Interviewer: The target is a GYD domain-containing protein from a Deltaproteobacteria bacterium: MIQINNAKLLKGYDHWKNEFEKESNIQMRERAGIKVLAYGWNEERERMYSVVEIESPESVKQVLMSPEGMQAIQDAGVDMTSMEMIPLT

The starting binder is an antibody Fv, numbered sequentially along each chain: VH: QVQLQQSGPELVRPGVSVKISCKGSGYNFLALFLHWVKQSHAESLEWIGVIMISLGLTNYNQKFKDKATMTVDISSSTAYLELARLTSEDSAIYYCARTHKDHVALAYWGQGTLVTVSS VL: DIVMTQTPKFLLVSAGDKVTITCKASQSIEKKLTWYQQKPGQSPKLLIYYADILQAGVPDRFTGSGYGTDFTFTISTVQAEDLAVYFCQQQYTFPYTFGGGTKVEIK

This is the structural model for those sequences.
Amino acid sequence: MIQINNAKLLKGYDHWKNEFEKESNIQMRERAGIKVLAYGWNEERERMYSVVEIESPESVKQVLMSPEGMQAIQDAGVDMTSMEMIPLT
Amino acid sequence: QVQLQQSGPELVRPGVSVKISCKGSGYNFLALFLHWVKQSHAESLEWIGVIMISLGLTNYNQKFKDKATMTVDISSSTAYLELARLTSEDSAIYYCARTHKDHVALAYWGQGTLVTVSS
Amino acid sequence: DIVMTQTPKFLLVSAGDKVTITCKASQSIEKKLTWYQQKPGQSPKLLIYYADILQAGVPDRFTGSGYGTDFTFTISTVQAEDLAVYFCQQQYTFPYTFGGGTKVEIK
Repeated sequence: MIQINNAKLLKGYDHWKNEFEKESNIQMRERAGIKVLAYGWNEERERMYSVVEIESPESVKQVLMSPEGMQAIQDAGVDMTSMEMIPLT
Repeated sequence: QVQLQQSGPELVRPGVSVKISCKGSGYNFLALFLHWVKQSHAESLEWIGVIMISLGLTNYNQKFKDKATMTVDISSSTAYLELARLTSEDSAIYYCARTHKDHVALAYWGQGTLVTVSS
Repeated sequence: DIVMTQTPKFLLVSAGDKVTITCKASQSIEKKLTWYQQKPGQSPKLLIYYADILQAGVPDRFTGSGYGTDFTFTISTVQAEDLAVYFCQQQYTFPYTFGGGTKVEIK
């Protein structure tokens, strides 16, 4: 399943990108069956966008609610209240 | 100022349920994780679970899976802990606590809610 | 579950003494160890996270150290206001678990 994610950032895009590209975060996403196809910043909307391929929605939930996943969310500064997750079929 | 205000003490009979509230203020209630902790004695703290407020996603300590239910009412900035089929072993102080914005340790704690189960 | 063994259970000390509390994890938790203080009648208060990082606003007489399984919490010069129960907590894996607490009394 392909999904487009977008959100506002509390700590800026450069900070988010540095966290997103950390080896530990790459490995965490790989264990969850999440393949990152693209990501970037939209200047006009002031939002991060990412396009991912997800093997299992349940695996994604398990990673988000793991200690490592919760730490990653806090560190990256994603505004979860603004988060949009748009599945494509 | 960040505040977590919990509901008042409960004195209940065995076998009933109780629902404890935790109202957040002074911060964006949806932005963070909220935890529940049981204190049976001055030297006994147990982690009940965590809820990601924005998505309502939960993870429970297996010990409490059939005892505790964590929910949230986003419109009122209030989290709830429901304890089912109470016994004397459930008599304790129950805390809500949230993470810091910059790390996952529990930086802010509610005042605690005393639950007393009397026979 | 990761068992957190906290020692000693009780300390009676004088103001100005050095207090040392240890916490041993049953398996490696890396640096994901937190220390809380609970004064009589109060909620727990975060003192130290990631084993050795002092929470903002906490006096520098409180320190922490350790990695893996063996962790130490120190009050360099204890004060009367430090009368409390101290807890460690691991946040490495679910369920999060606490140590059994150390009651510190000031004579």

Where do they meet?

Designer: Every structure and binding effect here is predicted, and none is measured. The target offers a mostly helical surface rich in methionine, including Met65, Met70 and Met80, with Pro67 and the polar Gln71 and Gln74 alongside. VH Phe33, the second VH loop and VL Phe94 cover the nonpolar part, while the third VH loop meets the glutamines.

Interviewer: True or false: VH asparagine 28 to phenylalanine, with VL tyrosine 96 to aspartate, makes a weaker binder.

Designer: False; predicted binding barely shifts. VL Tyr96 rests against target Pro67 and VH Asn28 grazes target Thr81, and neither replacement holds a contact. VH Leu30 and Ser54 also lose their packing, but VH Tyr27 picks up target Asp79 and Thr81, which may compensate. The starting design stays.

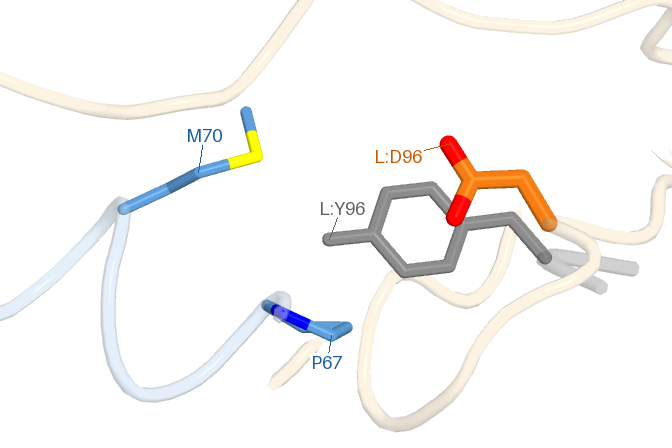
VL tyrosine 96 to aspartate near target Pro67 and Met70, with the old side chain gray, the new one orange and target residues blue. The close-ups each come from a single predicted structure, whose polar contacts are dashed; some don't hold up in repeat predictions, and the text doesn't count them.

Interviewer: After VH valine 50 to arginine and VL tyrosine 50 to phenylalanine, does the binder attach better?

Designer: No, it is predicted to attach far less well, and no reliable pose emerges. Arginine puts a charge where VH Val50 lies against target Met70, while phenylalanine lacks the hydroxyl for a hydrogen bond to target Gln71. Either could be responsible.

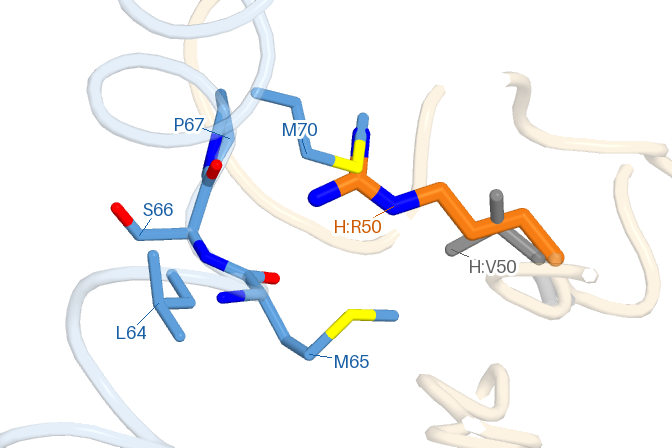
VH valine 50 to arginine, laid onto the earlier pose, with target Leu64, Met65, Pro67 and Met70.

Interviewer: Does VH threonine 58 to valine, with VH histidine 103 to threonine, outperform the best design so far?

Designer: No, they are predicted to perform alike. VH position 58 only brushes target Met65 either way. VH Thr103 turns a glancing contact into a backbone hydrogen bond with target Gln74, to no evident benefit, so the pair is dropped.

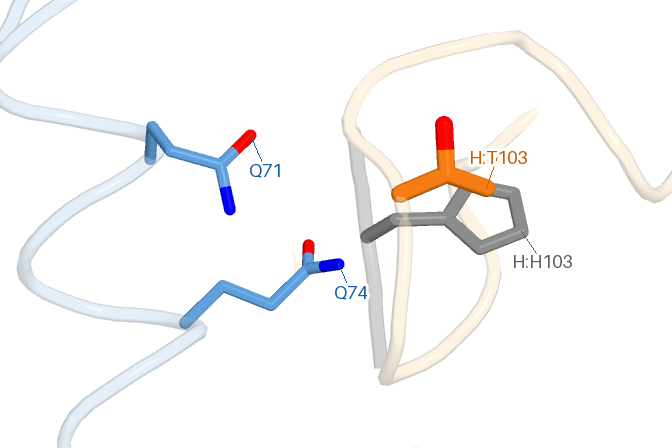
VH histidine 103 to threonine beside target Gln71 and Gln74.

Interviewer: Is VH histidine 100 to glycine a gain or a loss?

Designer: Seemingly neither; the prediction is a wash, and histidine stays. The hydrogen bond to target Gln74 uses the binder's backbone, so it survives removal of the side chain. VH Met52 also gains contact with target Met80.

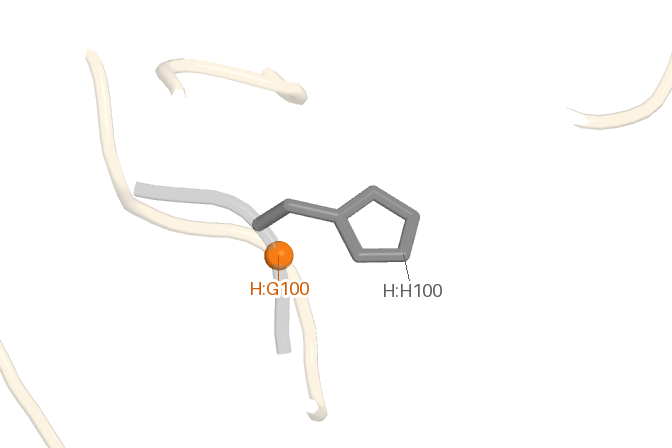
VH histidine 100 to glycine, with no target residue close enough to draw.

Interviewer: Is VH phenylalanine 33 to tryptophan, with VH serine 54 to alanine, likely to hurt?

Designer: No, the modelled interaction stays about the same. Tryptophan keeps target Met70 and Gln74, reaches Met65 and Ile73, and hydrogen-bonds to the Leu64 backbone. However, alanine loosens the contact with target Met80, and VH Asn59 loses its bond to target Met65. These changes may cancel, and neither replacement is kept.

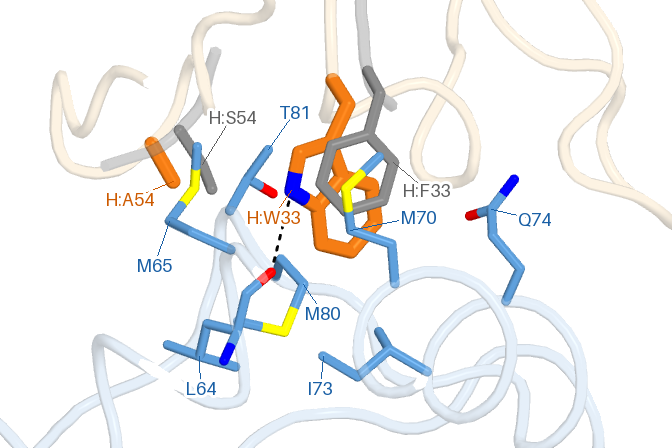
VH phenylalanine 33 to tryptophan and serine 54 to alanine, with target Leu64, Met65, Met70, Gln74 and Met80.

Interviewer: True or false: VH alanine 31 to glycine, with VL threonine 93 to glutamate, weakens binding.

Designer: False, predicted binding strengthens, and this becomes the best design so far. The contacts do not explain it: glycine gives up a faint touch on target Thr81, and glutamate skims target Pro67 just as threonine does. Both replacements carry forward.

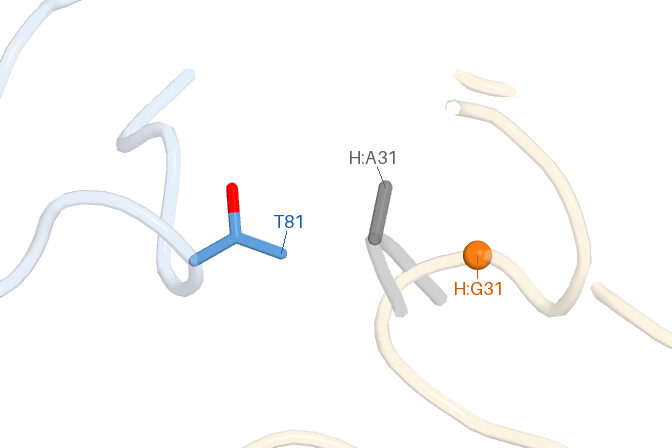
VH alanine 31 to glycine near target Thr81.

Interviewer: Does the binder attach better after VH leucine 57 to arginine and VH threonine 99 to isoleucine?

Designer: No, far less well in the prediction. Leucine lies against target Lys61 and Met65, whereas arginine loses the methionine and brings its positive charge close to that lysine. Isoleucine cannot make the hydrogen bond that VH Thr99 now offers target Gln74. Repulsion and lost bonding may both contribute.

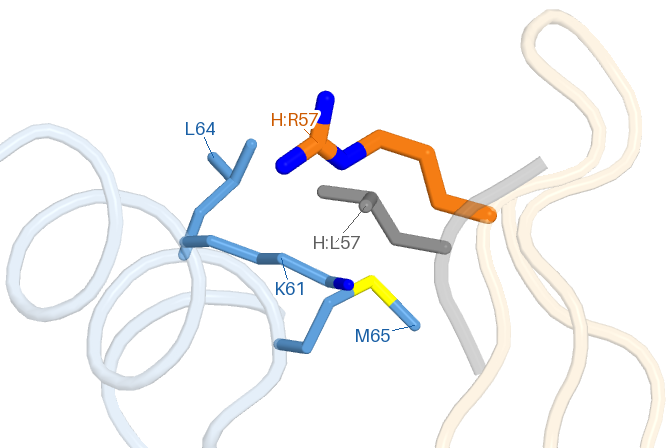
VH leucine 57 to arginine beside target Lys61, Leu64 and Met65.

Interviewer: Does VH phenylalanine 33 to arginine outperform the best design so far?

Designer: No, it is predicted to underperform badly, with no dependable pose. The phenylalanine ring sits against target Met70, Ile73 and Gln74. This replacement comes alone, so the loss belongs to it, probably because such a greasy patch poorly accommodates a charge.

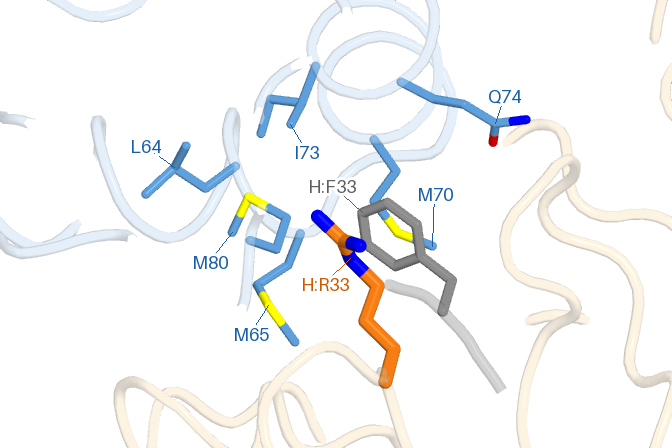
VH phenylalanine 33 to arginine among target Met65, Met70, Ile73, Gln74 and Met80.

Interviewer: Is VH tyrosine 27 to arginine, with VH serine 54 to aspartate, a gain or a loss?

Designer: A predicted loss. Arginine merely grazes target Thr81, where tyrosine has no lasting contact. Aspartate gives up serine's packing against target Met80, perhaps because a carboxylate suits methionine poorly. VH Phe33 and Thr99 also lose contacts with target Gln74, so the cause is uncertain.

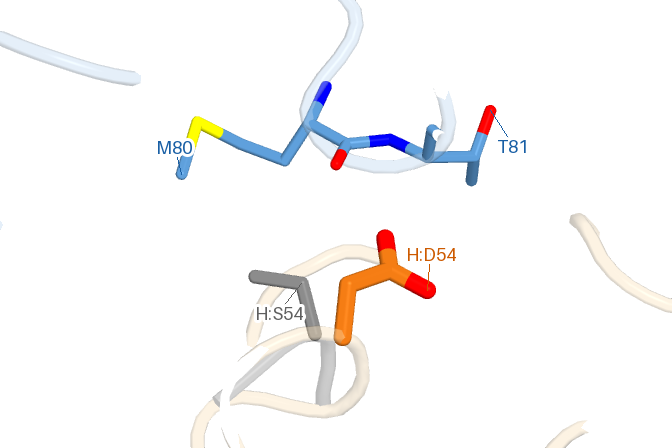
VH serine 54 to aspartate near target Met80 and Thr81.

Interviewer: Is VH threonine 99 to tyrosine, with VL lysine 32 to leucine, likely to hurt?

Designer: Yes, it is expected to hurt greatly. Tyrosine trades the hydrogen bond to target Gln74 for packing against Met70, and the binder shifts. VH Phe29 moves onto that helix while VH Phe33, Val50 and Met52 lose contacts. VL position 32 has no stable contact either way, so the bulky tyrosine is the likelier cause, though unproven.

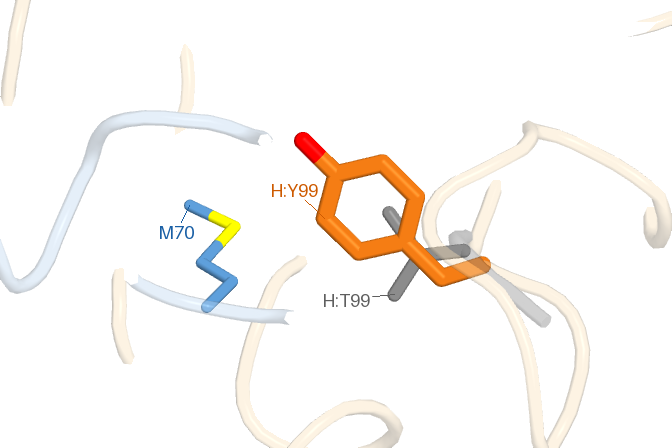
VH threonine 99 to tyrosine by target Met70, with the old binder laid onto the new pose.

Interviewer: True or false: VH histidine 100 to arginine, with VH aspartate 102 to asparagine, makes a weaker binder.

Designer: True, it is computed to be weaker. Arginine preserves the backbone bond to target Gln74, but neutral asparagine loses aspartate's salt bridge with target Lys11. VH His103 also loses its backbone bond to target Gln74. Those polar losses plausibly account for the result.

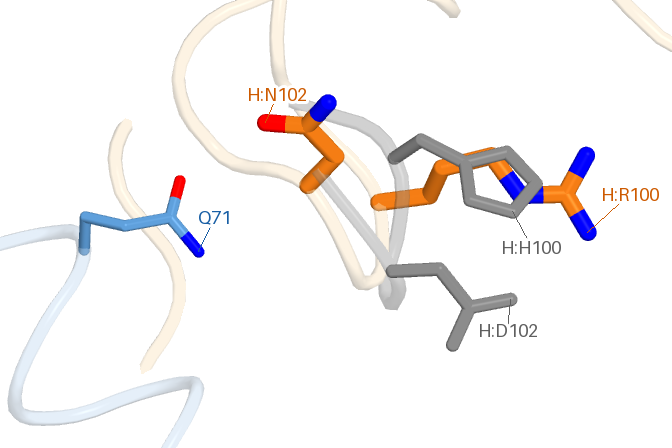
VH aspartate 102 to asparagine and histidine 100 to arginine near target Gln71, with the old binder laid onto the new pose.

Interviewer: After VH leucine 30 to lysine and VL glutamine 91 to aspartate, does the binder attach better?

Designer: Yes, it is predicted to attach better, and both replacements join the best design so far. Their own contacts are slight: lysine newly brushes target Thr81, and VL position 91 still skims target Pro67. Elsewhere, VH Phe33 gains target Met80, VH Met52 gains target Met83, and the VH Thr58 backbone bonds to target Lys61. That rearrangement may outweigh the packing lost between VH Phe33, Val50 and Ser54 and target Gln74, Met70 and Met80, respectively.

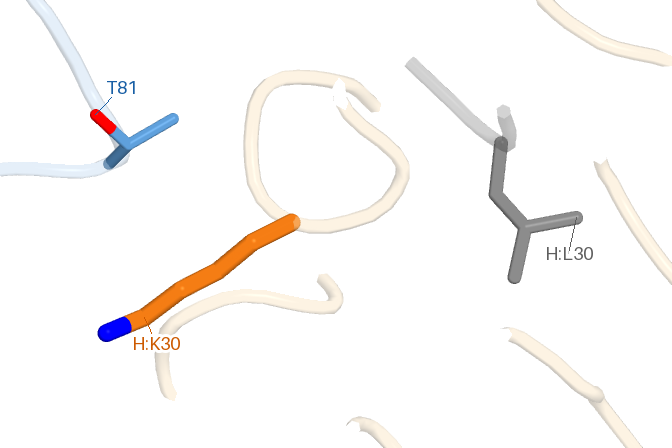
VH leucine 30 to lysine near target Thr81, with the old binder laid onto the new pose.

Interviewer: Does VL tyrosine 92 to leucine outperform that design?

Designer: No, their predicted binding is alike, and tyrosine stays. Either side chain only just reaches target Pro67, which suggests that the ring contributes little there.

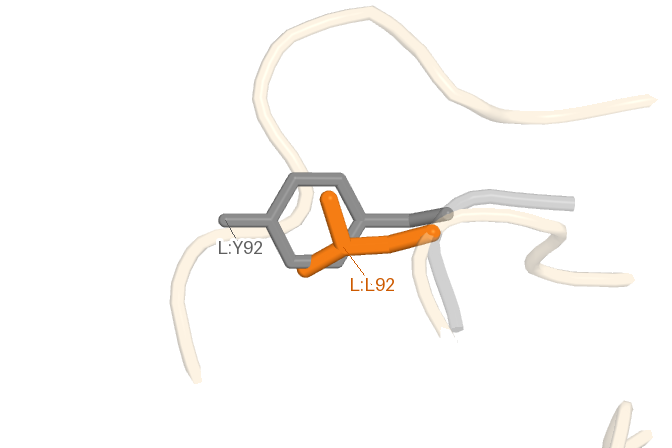
VL tyrosine 92 to leucine, with no target residue close enough to draw.

Interviewer: On this background, is VH histidine 100 to glycine a gain or a loss?

Designer: Again a wash in the prediction, and it is not kept. The backbone bond to target Gln74 persists, reinforcing the inference that the histidine side chain is dispensable.

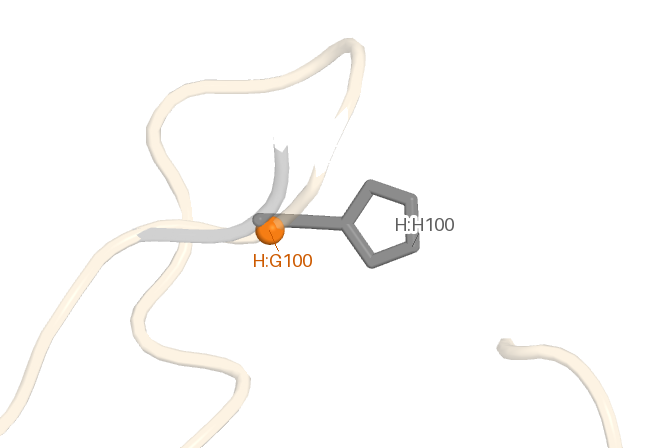
VH histidine 100 to glycine, with no target residue within drawing range.

Interviewer: Is VH lysine 30 to histidine, with VL phenylalanine 94 to tryptophan, likely to hurt?

Designer: Yes, the predicted damage is large. Histidine loses the light touch on target Thr81. Tryptophan retains target Met65, Ser66, Pro67 and Met70 and adds a hydrogen bond to the Met65 backbone. Contacts with target Lys61 and Lys11 return too, but VH Phe33 loses target Met80, and VH Met52 loses target Met80 and Met83. The new contacts apparently cannot repay that methionine packing, though neither replacement can be blamed alone.

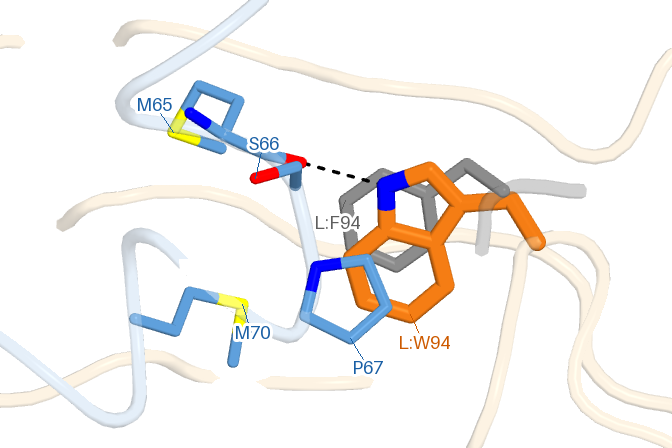
VL phenylalanine 94 to tryptophan against target Met65, Ser66, Pro67 and Met70.

Interviewer: True or false: VH serine 54 to tyrosine weakens binding.

Designer: True, modelled binding weakens. Serine now only grazes target Met80, whereas tyrosine settles against target Thr81. Meanwhile VH Met52 loses target Met83 and VH Leu55 loses target Met85. The large ring may keep its neighbours from seating.

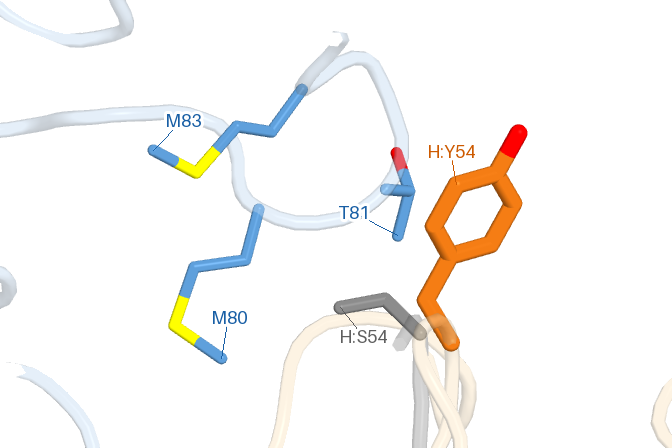
VH serine 54 to tyrosine beside target Met80, Thr81 and Met83.

Interviewer: Does the binder attach better after VH phenylalanine 33 to leucine and VH asparagine 59 to glutamine?

Designer: No, it is expected to attach less well. Leucine still meets target Met70 and Met80, and glutamine still meets target Met65, but the longer amide loses the bond to that residue's backbone. VH Val50 regains target Met70 while VH Met52 loses target Met83. Either the missing ring or the lost bond could matter.

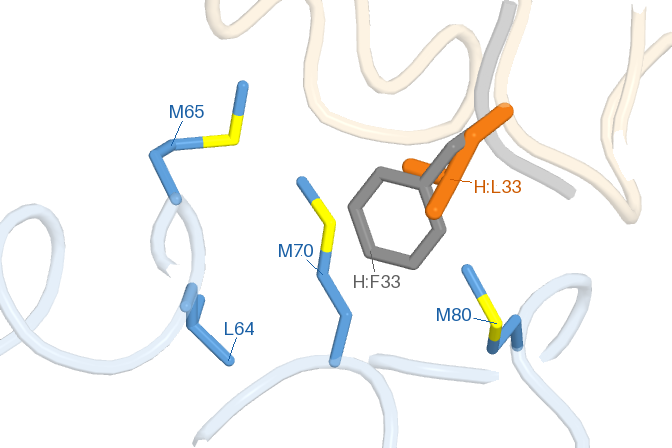
VH phenylalanine 33 to leucine among target Leu64, Met65, Met70 and Met80.

Interviewer: Does VH leucine 32 to phenylalanine outperform the best design so far?

Designer: Yes, it outperforms it in predicted binding and is kept. Both side chains make only marginal contact with target Met80, so the contacts leave the gain unexplained. The ring might support the loop that carries VH Phe33.

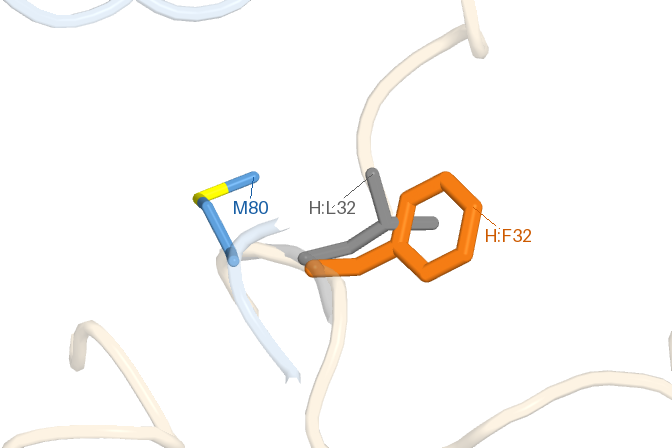
VH leucine 32 to phenylalanine near target Met80.

Interviewer: Which design is best overall?

Designer: The predictions favor this one: VH: QVQLQQSGPELVRPGVSVKISCKGSGYNFKGFFLHWVKQSHAESLEWIGVIMISLGLTNYNQKFKDKATMTVDISSSTAYLELARLTSEDSAIYYCARTHKDHVALAYWGQGTLVTVSS VL: DIVMTQTPKFLLVSAGDKVTITCKASQSIEKKLTWYQQKPGQSPKLLIYYADILQAGVPDRFTGSGYGTDFTFTISTVQAEDLAVYFCQQDYEFPYTFGGGTKVEIK

It carries VH leucine 30 to lysine, alanine 31 to glycine and leucine 32 to phenylalanine, plus VL glutamine 91 to aspartate and threonine 93 to glutamate. Its predicted binding is far better than the starting design's, and its interface is modelled with confidence.

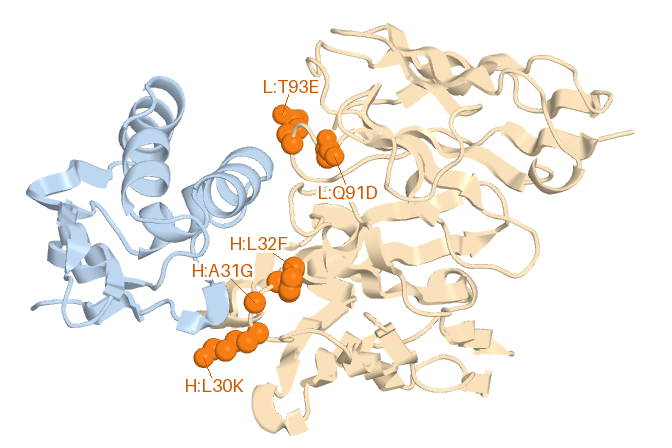
The whole final complex, with the target pale blue, the binder pale orange and side chains that differ from the start as orange spheres.

Interviewer: What does this target want from a binder?

Designer: The predictions favor nonpolar cover for its methionines. That means an aromatic ring at VH 33 against target Met70 and Met80, flexible VH Met52 against target Leu64, Met65, Met80 and Met83, and VH Leu55 and Leu57 against target Met85 and Met65. VL Phe94 and Tyr96 supply rings around target Pro67.

They also favor keeping the VH Asn59 amide bonded to the target's Met65 backbone, and the backbone of VH residues 100 to 104 bonded to target Gln71 and Gln74. The improvements come from the rim, with these central residues left intact.

They disfavor arginine at VH 33 and bulk at VH 54. Paired replacements warn, less conclusively, against arginine at VH 50 or 57, larger residues at VH 99, removing the charge at VH 102, and tryptophan at VL 94. An extra hydrogen bond appears to be a poor trade when it costs packing against the methionines.